Designing a minibinder against sirohydrochlorin chelatase

The target is sirohydrochlorin chelatase from Thermodesulfovibrio sp., or possibly one domain of it. The binder is a helical miniprotein of 89 residues.

Target sequence: MDRVIIVSHGSLKKEANNLQKLTELVSKKISFNLENIKHAYLQHATPSVEDTIRQCINEGAMKIIIFPLFISSGKHVKNDIPEIISKFKKETPHIDIVYTEPLGLDEKIAEIIAERIKEAIKSGDEPI

Starting binder sequence: DREKEIRKNAAKNLKAAIKSRKNLSKKKKEKMIKVVDKYAKDSKEFTAVHAAINIYLLNGRAAFEKALKRVKGDPTFEKIFKEVEKILQ

Co-folded model of the target and the binder:
């Protein structure tokens, strides 16, 4: 049984930690039961990445797919998350743990940004 | 020790899940419970036996066999998964 974990940085301001809507949208796109797609925070919020992986293991996951919701491939993407993954790969060799490419500088991201900017250019007078 | 208590509780829960399983013979249940107790004291061995049985109970024989192939590089996991495999035959 497969699990997906969407990982973000996390914020000390609780109102900024709102991944639930994005998680629901993604679950529909990949045809996952919402219970099988989770979000986790690297810092400052719960649930943590480590606790979420442990929850997936206890639920009987055979494959855990970890998606880093980060635009750039900084220290968190290149070092911190891989270290956690490496730990769990050693502790639970029966599970296939897959680390995807991050959100990154994808052409689809540029398309979204361009769409927002073009809409603002057309309205002319109402930036918010 | 908090970790030892967590392991004891996990062993209790696993044994309860084995006992409640309708599609396992009483003899297989008894053998599984003995294997859980056999490996309950060592942290790595318990992780292996818990994984082997829990995967079978939750995901079935095919998932168990897939996990057995994945653990071939780990002598502890491979030994314990093979011991559970023998019970399932």
């Amino acid at each position: 049984m497969d699990r997906v974990i969407i990982v973000s940085h996390g914020s000390l301001k609780k109102e900024a930690n709102n991944l639930q809507k994005l998680t629901e949208l993604v679950s529909k796109k990949i045809s996952f039961n919402l219970e099988n797609i989770k979000h986790a925070y690297l810092q400052h919020a719960t649930p943590s990445v480590e606790d979420t992986i442990r929850q997936c293991i206890n639920e009987g996951a055979m494959k855990i797919i970890i998606f880093p919701l980060f635009i750039s491939s900084g220290k968190h993407v290149k070092n911190d998350i891989p270290e956690i993954i490496s730990k769990f790969k050693k502790e639970t060799p029966h599970i296939d743990i897959v680390y995807t490419e991050p959100l990154g500088l994808d052409e689809k991201i540029a398309e979204i940004i361009a769409e927002r900017i073009k809409e603002a250019i057309k309205s002319g007078d109402e930036p918010i | 020790d908090r970790e030892k208590e967590i392991r004891k509780n996990a062993a209790k829960n696993l044994k309860a899940a084995i006992k409640s399983r309708k599609n396992l013979s009483k003899k297989k249940k008894e053998k599984m419970i003995k294997v859980v107790d056999k490996y309950a004291k060592d942290s790595k061995e318990f992780t292996a036996v818990h994984a082997a049985i829990n995967i079978y109970l939750l995901n079935g024989r095919a998932a168990f066999e897939k996990a057995l192939k994945r653990v071939k590089g780990d002598p502890t996991f491979e030994k314990i998964f093979k011991e559970v495999e023998k019970i399932l035959q």

The target site comprises helix residues R54, I57, N58, E59 and E91, loop residues M1, G60, A61, M62, P93, H94 and I95, and strand residue D96. Plausible as they may seem, all structures and binding effects here are computed, not measured. Each variant is compared with the parent sequence, meaning the best design so far, and mutations always refer to the binder.

1. Should T47N with N54I go into the affinity-maturation round? Yes; predicted binding improves greatly, and this variant becomes the parent sequence. The starting binder has no reliable docked position. Now, from helix 3, N47 hydrogen-bonds to the backbone of target E91 and rests on target T92, while I54 grazes target I57, N58 and G60. An added polar anchor and a nonpolar side chain that is easier to bury could each help.

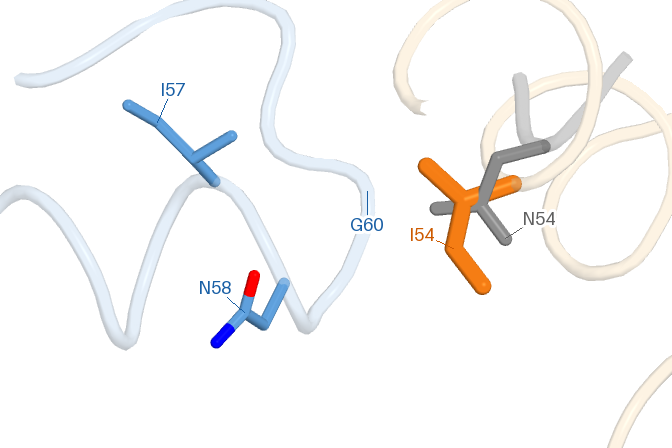
N54I near target I57, N58 and G60, with the old side chain gray, the new one orange and target residues blue. Here and below, any dashes link polar atoms that lie close in one sampled model; only those that persist from model to model count as bonds in the text.

2. Does I55K with K66R make a better or a worse binder? A much worse one, by prediction. In the parent sequence, I55 on helix 3 lies against target M62 and H94, and K66 on helix 4 against target M62. The variant no longer docks convincingly. Burying a charge where isoleucine sat is a likely cost, though K66R may contribute.

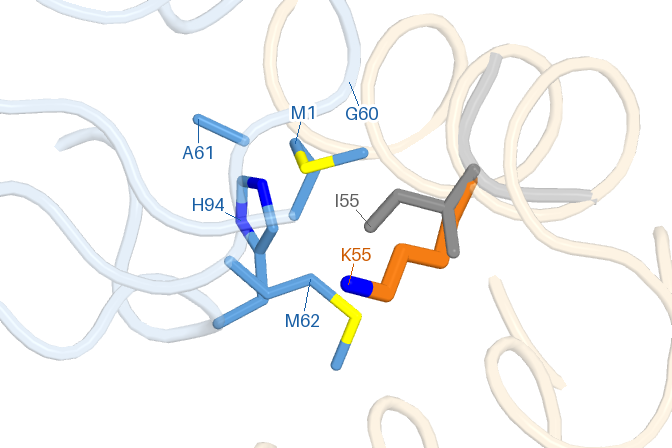
I55K, overlaid on the parent's pose, with target M1, G60, A61, M62 and H94.

3. Imagine a version that differs from the parent sequence only by K44V and D74L. How would its affinity compare? It is predicted to be far lower. K44 on helix 3 brushes target K90 and loop residue D74 leans on target P93, but the variant has no dependable binding position. Leucine seems a reasonable partner for proline, so the contacts leave this loss unexplained.

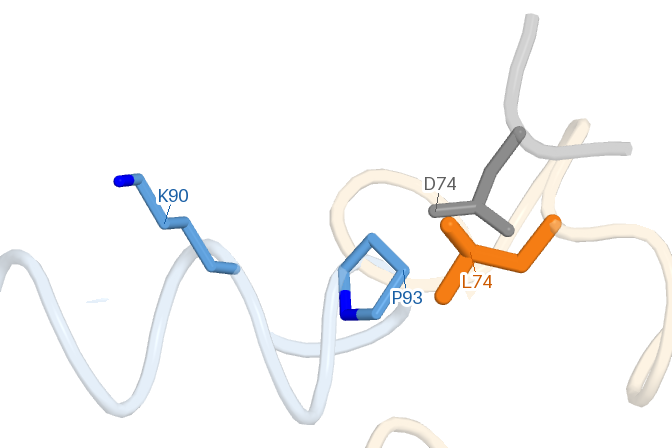
D74L, superimposed on the parent's pose, with target K90 and P93.

4. What is the call on L58E with N59P: keep, cut or indifferent? Cut; modelled binding worsens sharply. On helix 3, L58 rests against target E59, and N59 hydrogen-bonds to the backbone of target G60. Neither replacement holds a contact, and binder K66 comes off target M62. Glutamate may be repelled by target E59, while proline cannot donate a hydrogen bond and tends to distort helices.

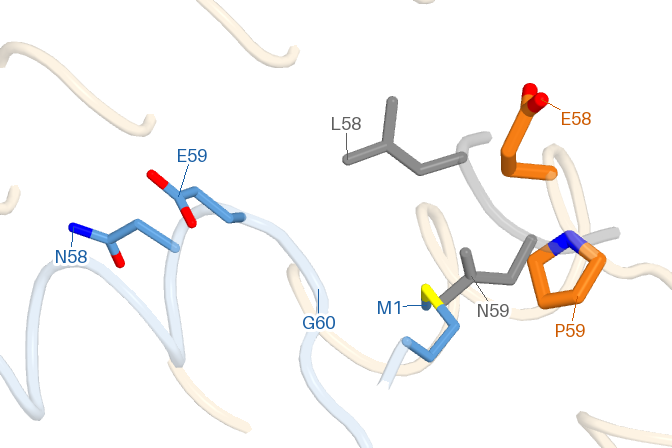
L58E and N59P with target M1, N58, E59 and G60.

5. Do L58A and A63G render the binder less effective? No, it is predicted to be more effective, and both carry forward. A58 trades leucine's packing on target E59 for light contact with target M1, E59 and G60. Position 63, on helix 4, still skims target M62. Binder I55 gains packing on target G60, and binder N59 now hydrogen-bonds to the backbone of target M1 and lies against target M62, although binder N47 loses its bond to target E91. Smaller side chains may let helix 3 settle closer.

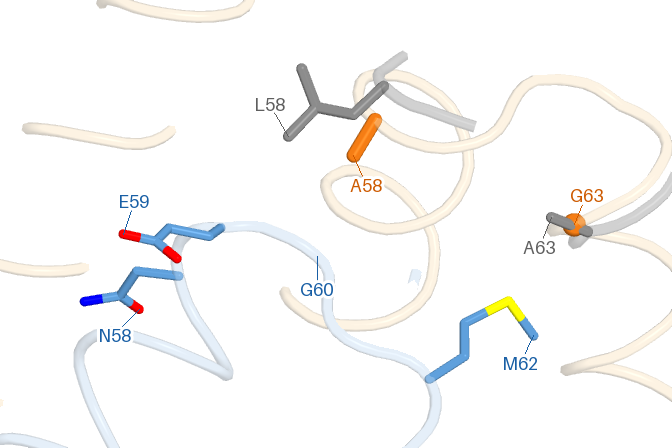
L58A and A63G with target N58, E59, G60 and M62.

6. Should E3Q with F77Y go forward for maturation? No; the pair seems to undermine predicted binding severely. On helix 1, Q3 gives up glutamate's faint contact with target K87. On helix 5, Y77 keeps phenylalanine's packing on target P93 and adds a hydrogen bond to the backbone of target E91. These contacts hardly explain the drop, but they show that an extra hydrogen bond need not mean a better design.

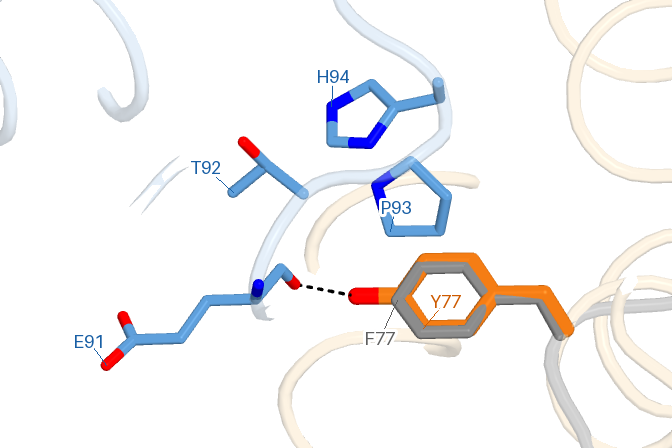
F77Y with target E91, T92, P93 and H94.

7. Would you judge the binder better or worse with I54L and F77G? Far worse, in the model. I54 sits against target G60 and F77 against target P93 in the parent sequence, whereas the variant finds no trustworthy placement. Glycine removes the ring that covers the proline and may loosen helix 5. Leucine's different branching could matter too.

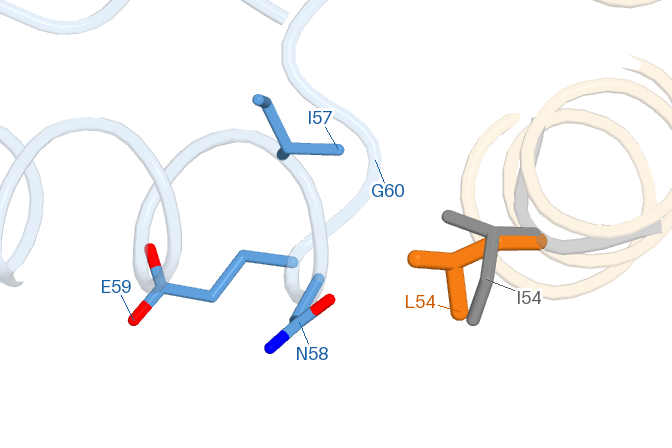
I54L, laid over the parent's pose, with target I57, N58, E59 and G60.

8. Suppose only N59T and K66R are introduced. How does affinity compare? Computed affinity is much lower. N59 hydrogen-bonds to the backbone of target M1 and G60 and contacts target M62, but T59 merely grazes target G60. R66 also has a lighter touch on target M62 than lysine does. Threonine probably lacks the reach and geometry of asparagine's amide.

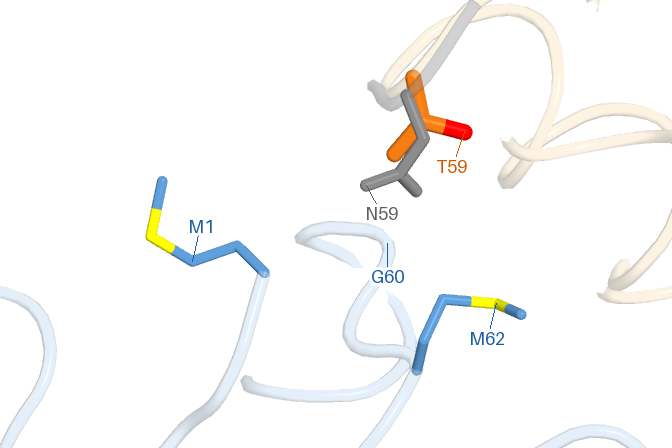
N59T with target M1, G60 and M62.

9. Keep, cut or indifferent on E3L with N47Y? Cut; predicted binding falls steeply. In the parent sequence, E3 only just reaches target K87, and N47 only just reaches target E91. The variant's docking is uncertain. Tyrosine might crowd the interface edge, or the acid at position 3 might matter, but such slight contacts settle little.

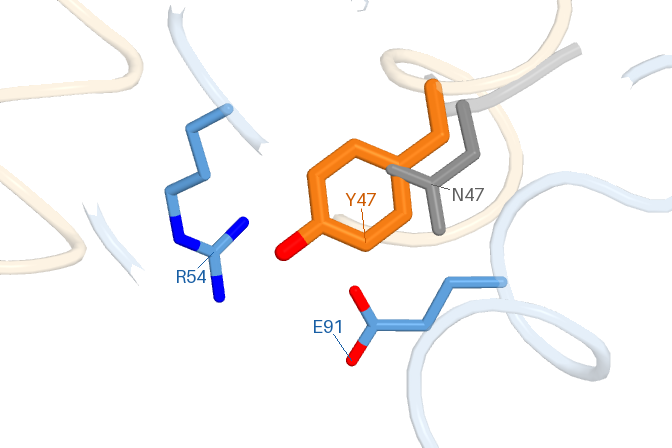
N47Y with target R54 and E91.

10. Is the binder less effective with D74N and F77K? Yes, far less, according to the prediction. D74 brushes target P93 and F77 presses against it, but after mutation no convincing complex forms. A flexible, charged lysine is probably a poor substitute for an aromatic face on proline, though the milder D74N is not tested alone.

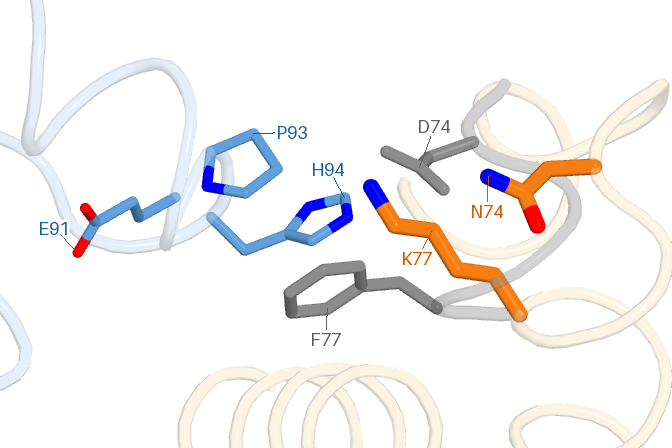
F77K and D74N with target E91, P93 and H94.

11. Do I54M and F77I belong in the maturation round? No; modelled binding suffers badly. The parent sequence sets I54 on target G60 and F77 on target P93, and this variant cannot be placed with confidence. Both replacements are hydrophobic, which suggests that shape matters at one or both positions.

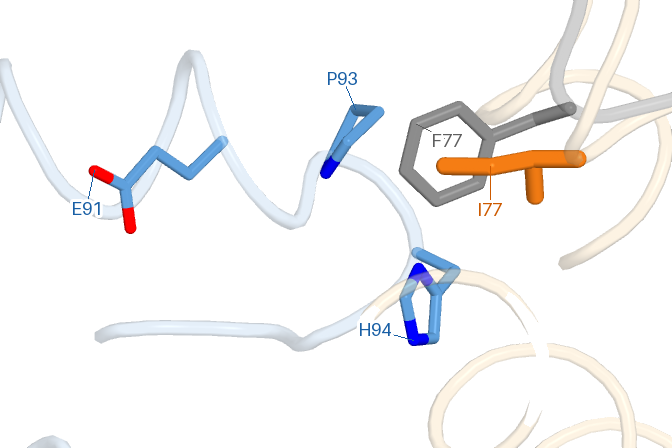
F77I with target E91, P93 and H94.

12. Could you assess whether H50G with A58Y gives a better or a worse binder? The prediction is for a much worse one. H50 on helix 3 packs against target N58 and hydrogen-bonds to it, and glycine does neither. Y58 makes fuller contact with target E59 and G60 than alanine, yet binder R70 loses its bond to the backbone of target M62. The missing histidine could be responsible, as could a bulky ring shifting the binder.

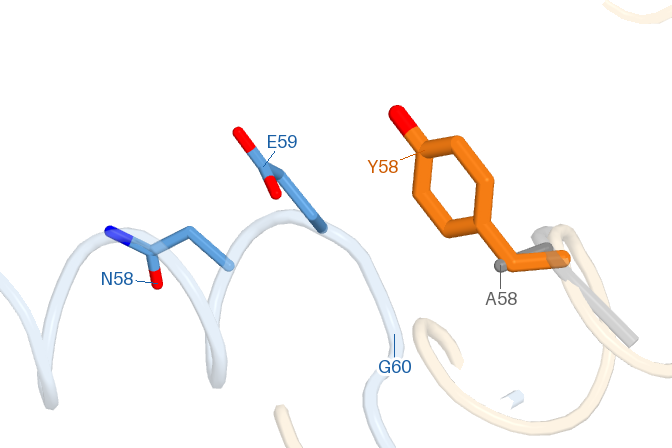
A58Y with target N58, E59 and G60.

13. Picture the parent sequence with just R2F and A67S. Where does its affinity stand? It is expected to be lower. F2 on helix 1 removes a positive charge near target R54 but makes no lasting contact. S67 on helix 4 skims target M62 and H94, as alanine does. Meanwhile, binder R70 moves its hydrogen bonds from the backbone of target M62 and H94 to that of target P93 and I95, and packs against the latter. This rearrangement may outweigh any relief from repulsion.

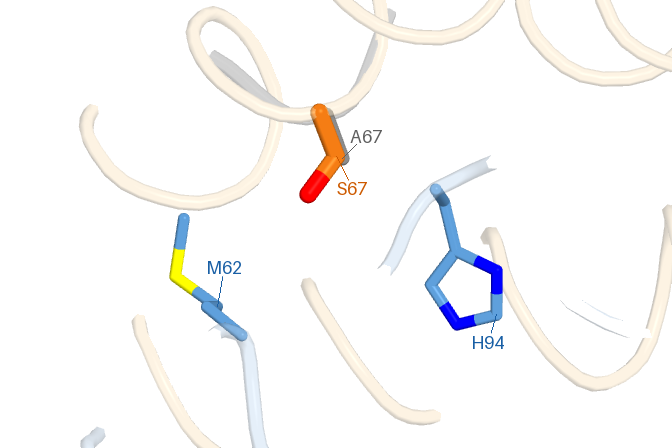
A67S with target M62 and H94.

14. What is the verdict on V49A with D74V: keep, cut or indifferent? Keep; computed binding improves, making this the parent sequence. Position 49 on helix 3 has no stable target contact either way. V74 nestles against target P93, which aspartate only grazes, and binder A58 gains packing on target G60. A compact nonpolar group plausibly suits the proline, although V49A may act indirectly. Leucine at 74 fares badly in variant 3, so its size or the accompanying K44V may matter.

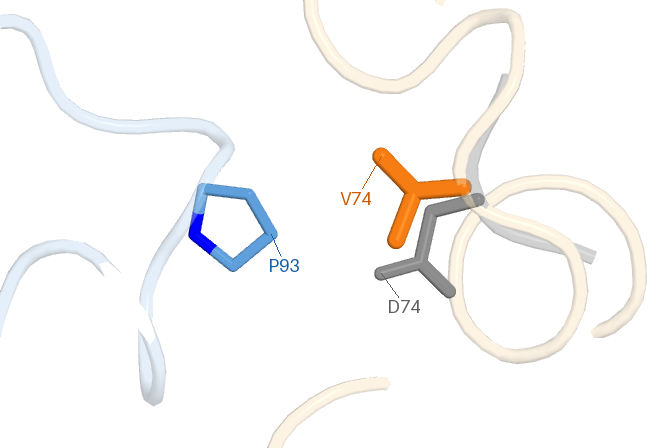
D74V with target P93.

15. Do K66F and R70L leave the binder less effective? Yes, predicted binding is far weaker. F66 lies on target M62, as lysine does. R70 on helix 4 hydrogen-bonds to the backbone of target M62 and H94 and rests on that histidine, which L70 scarcely reaches. Binder I55 also loses its packing on target M62, and binder V71 on target P93. Leucine cannot satisfy backbone carbonyls, which probably accounts for part of the loss.

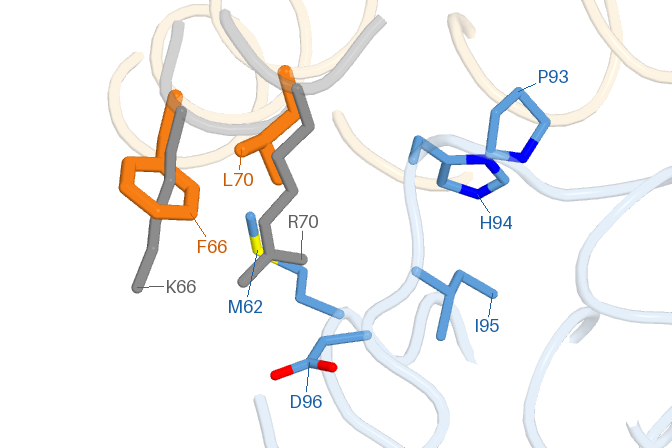
R70L and K66F with target M62, P93, H94, I95 and D96.

16. Should A67Q with V71S advance to maturation? No; the pair greatly weakens predicted binding. On helix 4, A67 lightly meets target M62 and H94, and V71 fits against target P93 and H94. The variant has no credible docked position. Glutamine may be too large for the space, while serine gives up nonpolar surface.

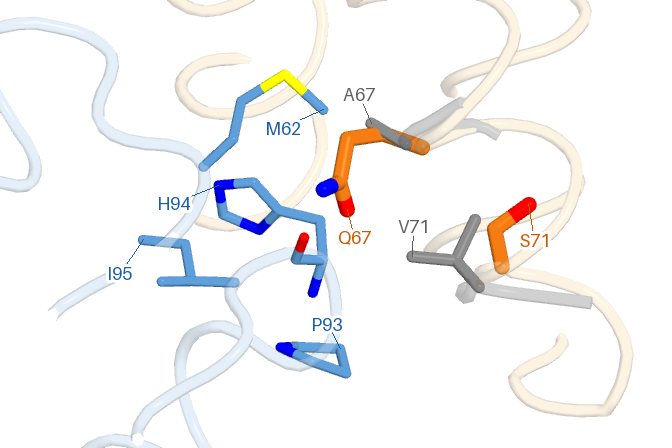
A67Q and V71S, overlaid on the parent's pose, with target M62, P93, H94 and I95.

The best design overall is variant 14, carrying T47N, V49A, N54I, L58A, A63G and D74V. It is predicted to bind far better than the starting binder, with a confidently modelled interface.

Final binder sequence: DREKEIRKNAAKNLKAAIKSRKNLSKKKKEKMIKVVDKYAKDSKEFNAAHAAIIIYLANGRAGFEKALKRVKGVPTFEKIFKEVEKILQ

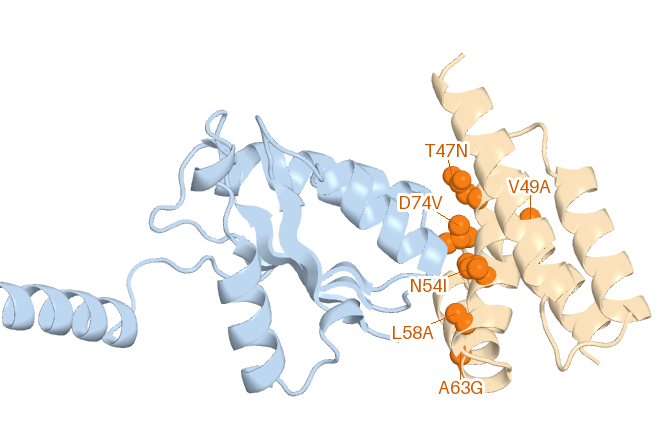
The final complex, with the target pale blue, the binder pale orange and side chains that differ from the start as orange spheres.

The predictions favor close nonpolar packing on two target loops, with hydrogen bonds to their exposed backbone. Since mutations come in pairs, each individual preference is an inference.

Around target G60 and M62, they favor binder I54 and I55, a small A58, and K66 lying along the methionine. Binder H50 covers neighboring target N58. Around target P93, they favor compact valines at binder positions 71 and 74 and phenylalanine at 77, while binder A51, I55, V71 and F81 surround target H94. The polar anchors are binder N59, bonding to the backbone of target M1 and G60, and binder R70, bonding to that of target M62 and H94.

The predictions argue against charge at binder positions 55 and 77, acid or bulk at 58, polar replacements at 67 and 71, and removal of H50, N59 or R70. Even conservative swaps at 54, 66 and 77 appear only in variants that fare much worse, so exact fit seems to count for more than general hydrophobicity or an added contact.